Q: The target is a type II toxin-antitoxin system RelE/ParE family toxin from Verrucomicrobiota.

Its sequence is: MREIVFYESDLGNKPVEEFLDNLDPAPRAKVVRTLELLRAQHIVPSKFWQKLSGTNLWELRVEYAGNIYRLLAATAKGNRVILVHGFQKKSQKTPRQDMEIAEQRQKGYLQTHGYL

The starting nanobody, numbered sequentially along the chain, is: QVQLVESGGGSVQAGGSLRLSCAASGQTFTIQVLGWFRQAPGKEREGVAALLPLTRKTYYADSVKGRFTVSLDNAKNTVYLQMNSLKPEDTALYYCAASLRLSGPYLGPESYDYWGQGTQVTVSA

Predicted starting complex, target first:
């Protein structure tokens, strides 16, 4: 069983909660339900939950009505999954920009809550 | 379309305990935050406790910390408020509320979309 944690910046910004709240209720509910599966189930299908090659980040992928919603996460001790970045795939955006945002937030979180 | 029904209210002596229940029905999978509020006569409705089903994180008003515990039974779609060490100032009409949004403030009534009818708690000295 994992613990789902939302990243919060030092200034109190909650970017993943805001990302989810900007979705319509139905896709938001599907993303949250998929996160509940990640929280509760020991084994999660790789089509929903993958480690990103060359990084220490994981990605949750959720499809709803032809749209793909992606949440980037860091992992930490105590089976914590820290949601650090969310975005919707509507075009071929470079993953580098989203990856850099997520890595910066991961670093900030681990510095205040300890590594691993 | 979410319906909330509170139960478990009543009268108790100071120092006693009560457990409130709130059964949720309808499109319960859309609920992101569950909260308990209270309103005493002549006062504004105030936040008491809140719980996020996804993260299991809980929030409490300072006046109830250490005495009240919010919990969730997902299988029954029921949120509970365990109230211990009750004081006369806890006397109020208690409401269950649900928010479809993940952002707070979680103890602010303006963040909530659905409300129950309330259940009375009366604490005598």
């Amino acid at each position: 069983m994992r613990e789902i944690v939302f990243y919060e910046s030092d200034l109190g910004n909650k970017p993943v909660e805001e990302f989810l709240d900007n979705l319509d209720p139905a896709p938001r509910a599907k993303v949250v339900r998929t996160l509940e599966l990640l929280r509760a189930q020991h084994i999660v299908p790789s089509k929903f939950w993958q480690k990103l090659s060359g990084t220490n980040l994981w990605e949750l992928r959720v499809e709803y009505a032809g749209n793909i919603y992606r949440l980037l996460a860091a992992t930490a001790k105590g089976n914590r999954v820290i949601l650090v970045h969310g975005f919707q795939k509507k075009s071929q955006k470079t993953p580098r920009q989203d990856m850099e945002i997520a890595e910066q937030r991961q670093k900030g979180y681990l510095q205040t809550h300890g590594y691993l | 379309q979410v319906q909330l029904v509170e139960s478990g209210g009543g009268s108790v002596q100071a120092g006693g305990s009560l457990r409130l229940s709130c059964a949720a029905s309808g499109q319960t999978f859309t609920i992101q935050v569950l909260g308990w509020f209270r309103q005493a006569p002549g006062k504004e409705r105030e936040g008491v406790a809140a719980l996020l089903p996804l993260t299991r994180k809980t929030y409490y008003a300072d006046s109830v910390k250490g005495r009240f515990t919010v919990s969730l039974d997902n299988a029954k779609n029921t949120v509970y408020l365990q109230m211990n060490s009750l004081k006369p100032e806890d006397t109020a009409l208690y409401y269950c509320a649900a928010s479809l949004r993940l952002s707070g403030p979680y103890l602010g009534p303006e963040s909530y979309d659905y409300w129950g009818q309330g259940t009375q708690v009366t604490v005598s000295a």

A: All structures and binding effects here come from computation, not measurement.

Q: What does L54F do in the binder's CDR2?

A: Leu54 rests on a hydrophobic patch formed by target Ile4, Phe6, Val32 and Leu35. The change is predicted to be strongly deleterious. No reliable bound model emerges, possibly because the rigid ring is too bulky for the space leucine fills.

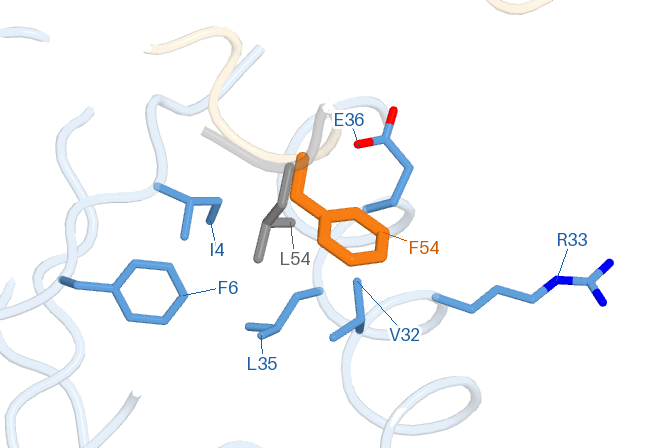
L54F is laid onto the earlier design's pose near target Ile4, Phe6, Val32 and Leu35, with the old side chain gray, the new one orange and target residues blue. Each close-up shows one of several predicted models, with close polar atoms joined by dashes; some don't hold up in repeat predictions, and the text doesn't count them.

Q: What about L100I, in CDR3?

A: Leu100 makes a backbone hydrogen bond to target Arg28. Computed binding is essentially unchanged, so the start remains the running best. Isoleucine keeps that bond, which probably depends little on where the side chain branches.

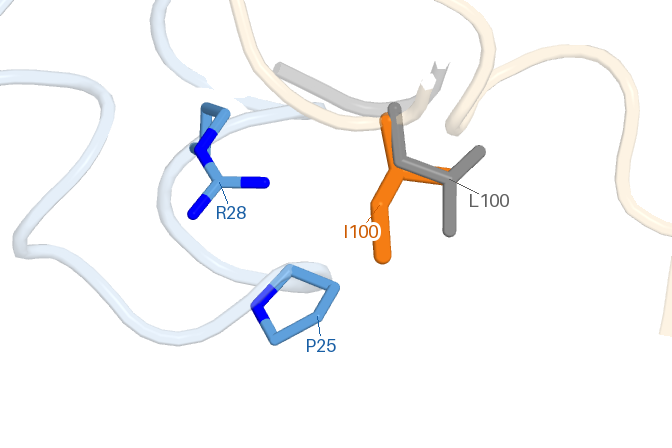
L100I is shown beside target Pro25 and Arg28.

Q: And R101S, next door?

A: Binder Arg101 lies against target Asp21. Predicted affinity is lower with serine. It hydrogen-bonds to Asp21, but binder Gln32 and Leu54 lose some packing. Removing a positive charge near the aspartate may also contribute.

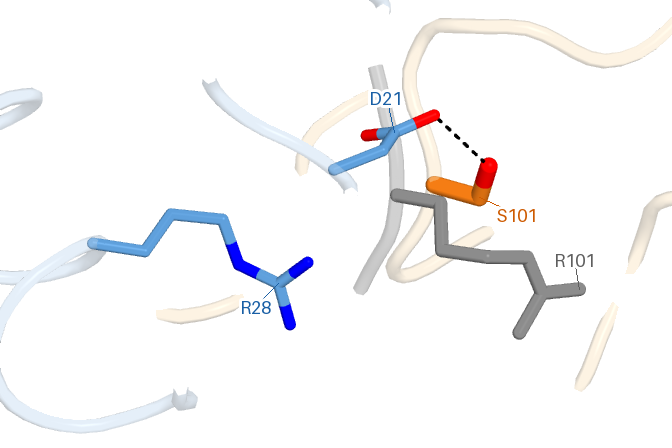
R101S is shown with target Asp21 and Arg28.

Q: How does T55I fare?

A: Thr55, in CDR2, sits against target Ile4 and Phe6. Computed binding goes down sharply, and the variant cannot be placed with confidence. Although the patch is hydrophobic, this position may need threonine's smaller size or its hydroxyl.

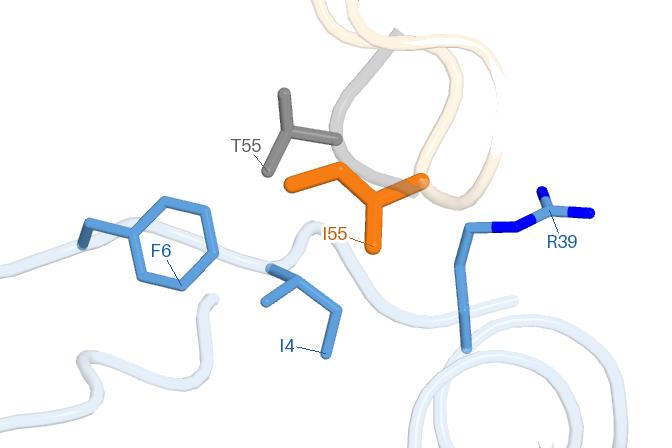
T55I is shown near target Ile4, Phe6 and Arg39.

Q: What happens with T30G+L102A+S103H+Y106F?

A: In CDR3, Leu102 nestles against target Phe6, Glu17 and Leu20, and both it and Ser103 hydrogen-bond to target Asp21. Binder Thr30 only brushes target Ala29, as binder Tyr106 does target Lys14 and Glu17. The set is predicted to impair binding severely, leaving no trustworthy pose. Losing leucine's bulk and serine's hydroxyl is a plausible cause, but no change is isolated.

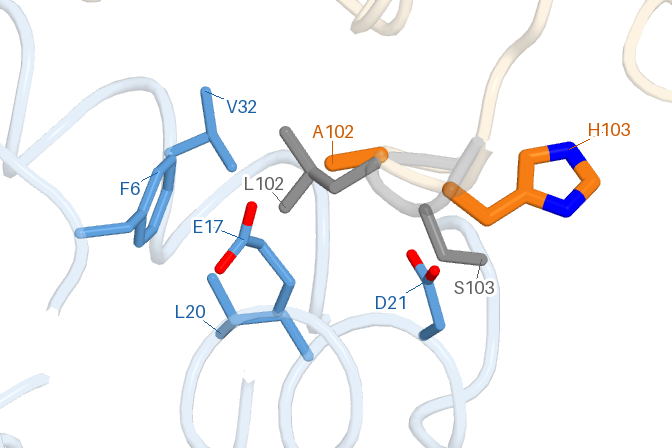
L102A and S103H are laid onto the earlier design's pose near target Phe6, Glu17, Leu20 and Asp21.

Q: And with T30I+P53K+L100I+E110S?

A: Binder Thr30 and Pro53 graze target Ala29 and Glu36, respectively. Binder Leu100 has its backbone bond to target Arg28, while binder Glu110 makes no lasting contact. The combination is computed to be favorable and becomes the running best. Ile100 keeps the bond and leans on target Pro25, which Ile30 also brushes, while Lys53 stays peripheral and binder Leu54 loses target Ile4. Extra hydrophobic contact may help, but L100I alone is neutral, and no single change can take the credit.

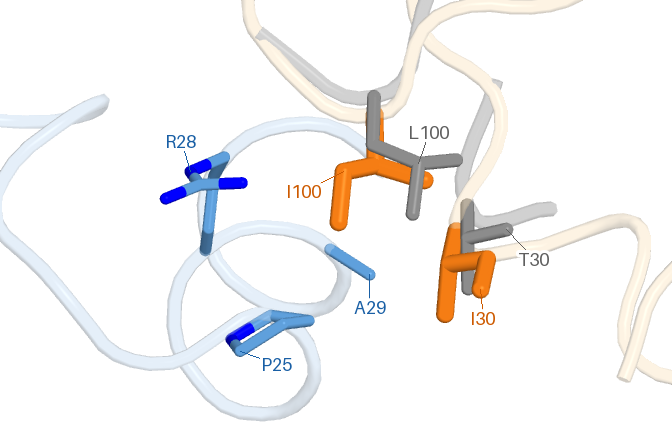
L100I and T30I are shown with target Pro25, Arg28 and Ala29.

Q: What does Q32N do in CDR1?

A: Gln32 presses against target Arg28 and Val32. Predicted affinity is higher, making this variant the running best. Asn32 touches both only lightly, and binder Leu54 trades target Val32 for Ile4. The shorter amide may let the loops settle better, though the contacts give no clear explanation.

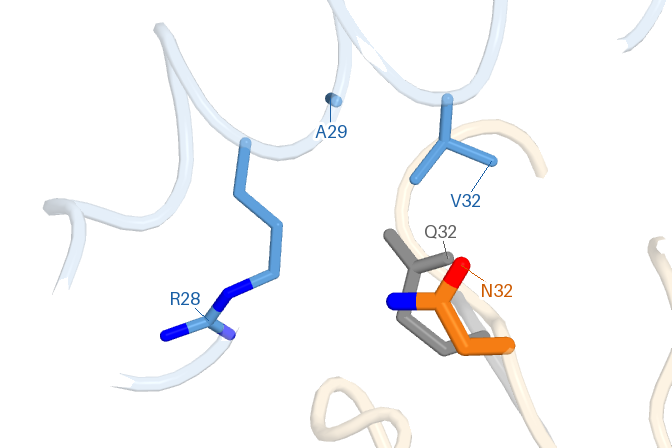
Q32N is shown beside target Arg28, Ala29 and Val32.

Q: How about F29S, in the same loop?

A: Phe29 lies on target Ala29. The change is predicted to be neutral and is not kept. Serine scarcely reaches Ala29, while binder Arg56 gains packing against target Arg39. The ring's contact appears dispensable.

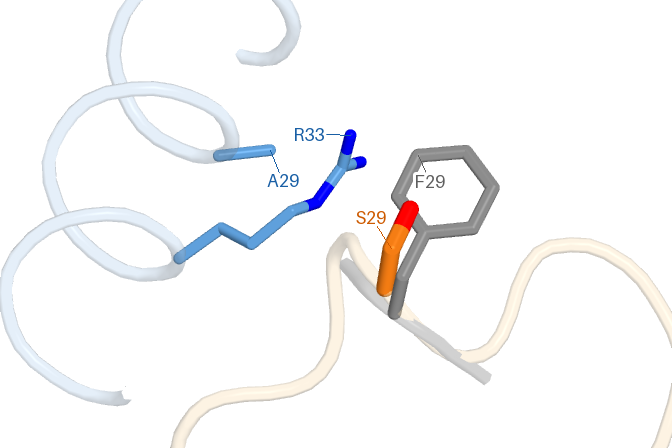
F29S is shown near target Ala29 and Arg33.

Q: What comes of G104R?

A: Gly104, in CDR3, has no consistent contact with the target. Computed binding goes up, and the change joins the running best. Arg104 forms a salt bridge with target Glu17 and lies along target Lys14, despite their shared positive charge. Binder Leu52 and Thr55 gain packing, while binder Phe29, Arg101 and Leu102 lose some. Attraction to the glutamate plausibly outweighs repulsion from the lysine.

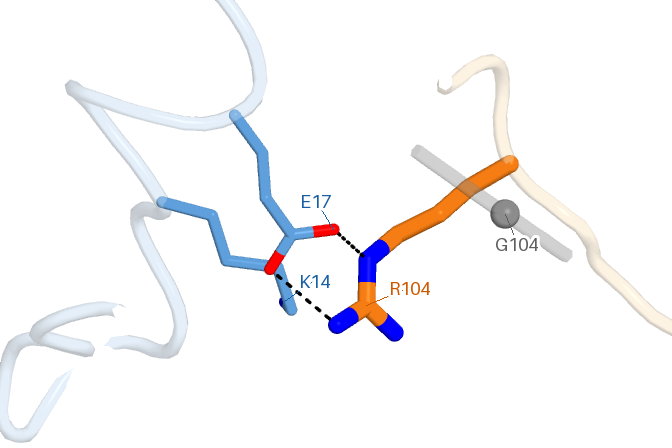
G104R is shown with target Lys14 and Glu17.

Q: And N32G?

A: Binder Asn32 only skims target Arg28 and Val32. Glycine is computed to be highly unfavorable. It makes no stable contact, and binder Arg104 loses target Lys14 and Glu17, although other contacts appear. Since asparagine outperforms both glutamine and glycine, a compact side chain may support the loops without crowding them.

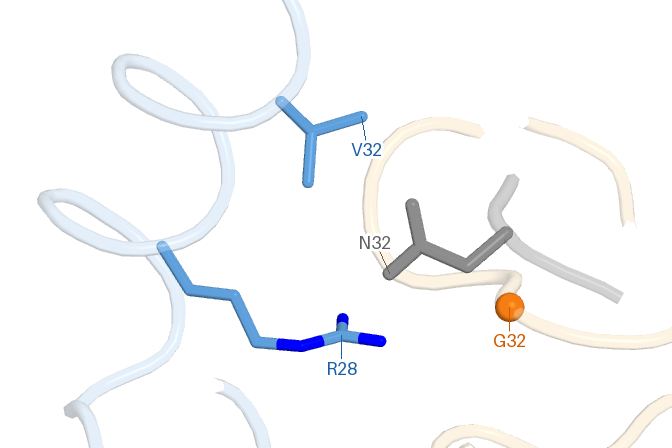
N32G is shown beside target Arg28 and Val32.

Q: What is the effect of R101E?

A: In the running best, Arg101 lightly touches target Asp21 and Arg28. Predicted affinity is far lower. Glu101 sits against Asp21, bringing two negative charges together, and binder Arg104 loses its packing on target Lys14. Repulsion at an aspartate that CDR3 uses for hydrogen bonds is the likely problem.

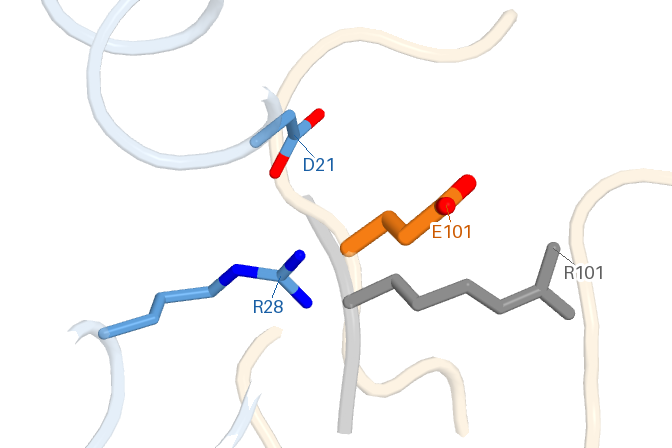
R101E is shown with target Asp21 and Arg28.

Q: How does L52D turn out?

A: Leu52, in CDR2, rests against target Phe6. The change is predicted to impair binding greatly. Asp52 has no steady partner, and despite packing gains elsewhere, binder Thr55 loses target Ile4 and binder Tyr106 loses a hydrogen bond to target Glu17. A carboxylate, which favors water, probably suits this aromatic patch poorly.

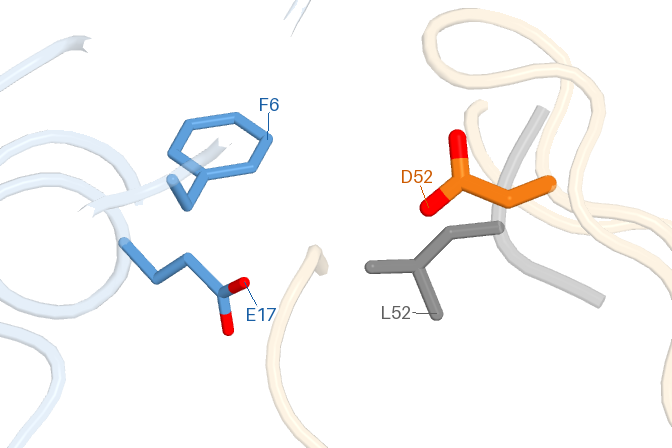
L52D is shown near target Phe6 and Glu17.

Q: What about R56G+I100L+R104K+Y106T?

A: Binder Arg56 is near the similarly charged target Arg39, and binder Ile100 bonds to target Arg28. Binder Arg104 and Tyr106 both engage target Glu17. Computed binding goes down. Leu100 keeps the backbone bond and meets target Pro25, but Gly56 and Thr106 make no lasting contact, and Lys104 merely grazes target Asp21. Losing both polar links to Glu17, along with some CDR2 packing, may be responsible, though the changes cannot be separated.

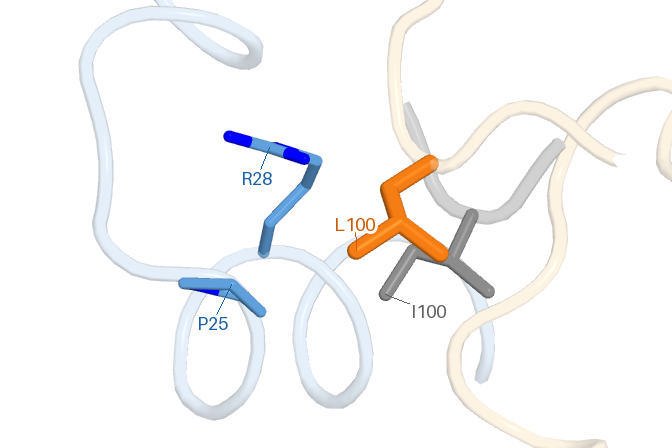
I100L is shown beside target Pro25 and Arg28.

Q: What does L54F do in the current running best?

A: Leu54 now contacts target Ile4, Phe6, Leu35 and Glu36. The change is again predicted to be strongly deleterious. Phe54 keeps those partners, adding target Val32 and a backbone hydrogen bond to target Arg39. However, binder Leu52 and Thr55 lose their hold on the patch, suggesting that the ring gains contacts at its neighbors' expense.

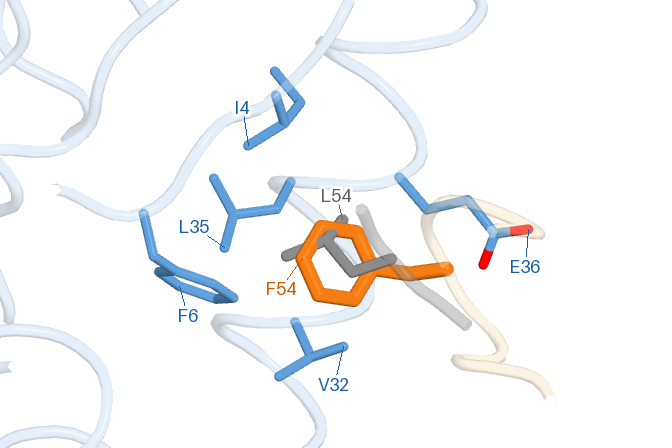
L54F is shown among target Ile4, Phe6, Val32, Leu35 and Glu36.

Q: And Y106F by itself?

A: Binder Tyr106 hydrogen-bonds to target Glu17. Predicted affinity stays about level, and the running best keeps tyrosine. Lacking the hydroxyl, Phe106 only brushes Glu17, so that bond seems to add little.

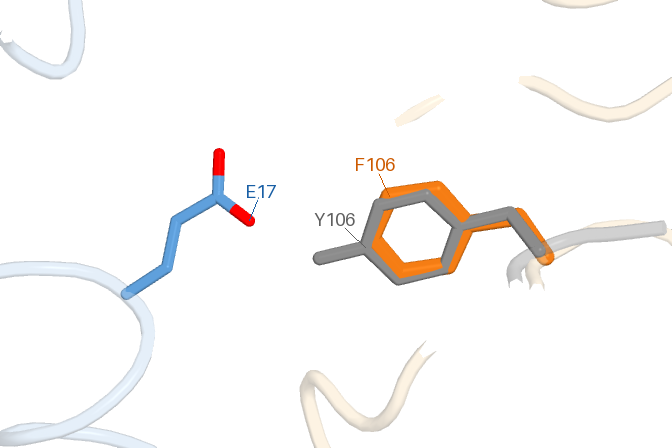
Y106F is shown with target Glu17.

Q: How does K57T+R101S+Y106K+G108P compare?

A: Binder Lys57 grazes target Glu8, and binder Arg101 grazes target Asp21 and Arg28. Binder Tyr106 bonds to target Glu17, while binder Gly108 has no regular partner. The set is predicted to be neutral and is not carried forward. Ser101 hydrogen-bonds to Asp21, and the other new residues make little or no contact. Binder Arg104 loses its salt bridge, but added packing by binder Phe29 and Leu102 may compensate. R101S alone is unfavorable in the starting design, so its cost may be masked here or depend on context.

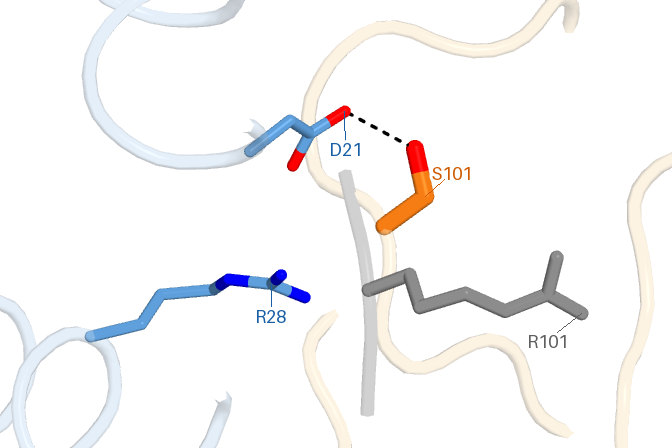
R101S is shown near target Asp21 and Arg28.

Q: What happens with L54M?

A: Binder Leu54 sits against target Ile4, Phe6, Leu35 and Glu36. With methionine, computed binding goes down steeply. Met54 keeps Phe6 and Leu35 but exchanges the others for target Leu20 and Val32, and binder Arg56 gains a salt bridge to Glu36. These contacts do not readily explain the drop, though a flexible, unbranched chain may fit less snugly than leucine.

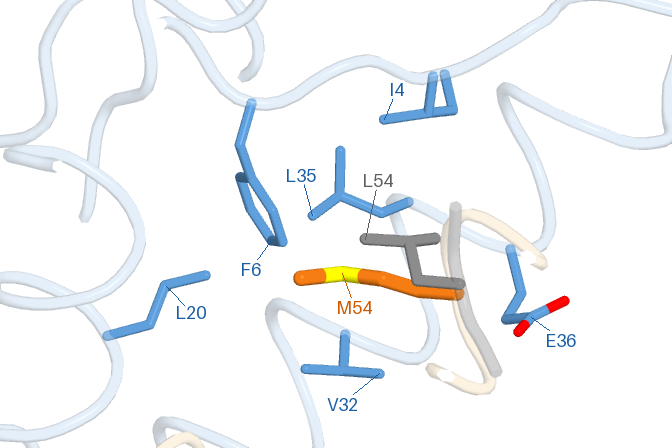
L54M is shown among target Ile4, Phe6, Leu20, Val32, Leu35 and Glu36.

Q: Which design is best overall?

A: It is the one carrying T30I+Q32N+P53K+L100I+G104R+E110S. Its predicted affinity is much higher than the start's, and its interface is modelled with confidence.

Its sequence is: QVQLVESGGGSVQAGGSLRLSCAASGQTFIINVLGWFRQAPGKEREGVAALLKLTRKTYYADSVKGRFTVSLDNAKNTVYLQMNSLKPEDTALYYCAASIRLSRPYLGPSSYDYWGQGTQVTVSA

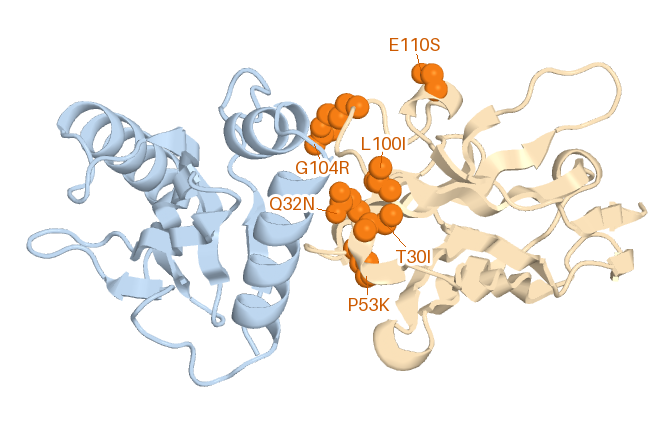
The whole final complex is shown with the target pale blue, the binder pale orange and the side chains that differ from the start as orange spheres.

Q: What does this target want from a binder?

A: The predictions favor a closely fitted CDR2, with Leu52, Leu54 and Thr55 covering the hydrophobic patch around target Ile4, Phe6 and Leu35. Hydrophobicity alone is not enough: phenylalanine or methionine at binder position 54 and isoleucine at 55 are strongly disfavored, as is a charged aspartate at 52.

In CDR3, the favored design has Ile100 making a backbone bond to target Arg28, Leu102 lying on target Leu20, and both Leu102 and Ser103 hydrogen-bonding to target Asp21. The last two binder residues change only within a group, so their individual importance is uncertain. Arginine at binder position 104, within reach of target Glu17, is predicted to be beneficial, whereas glutamate at 101, beside target Asp21, is one to avoid.

In CDR1, the predictions prefer asparagine at 32 to the longer glutamine and especially to glycine. The binder's Phe29 ring and Tyr106 hydroxyl can each go with little change in computed binding.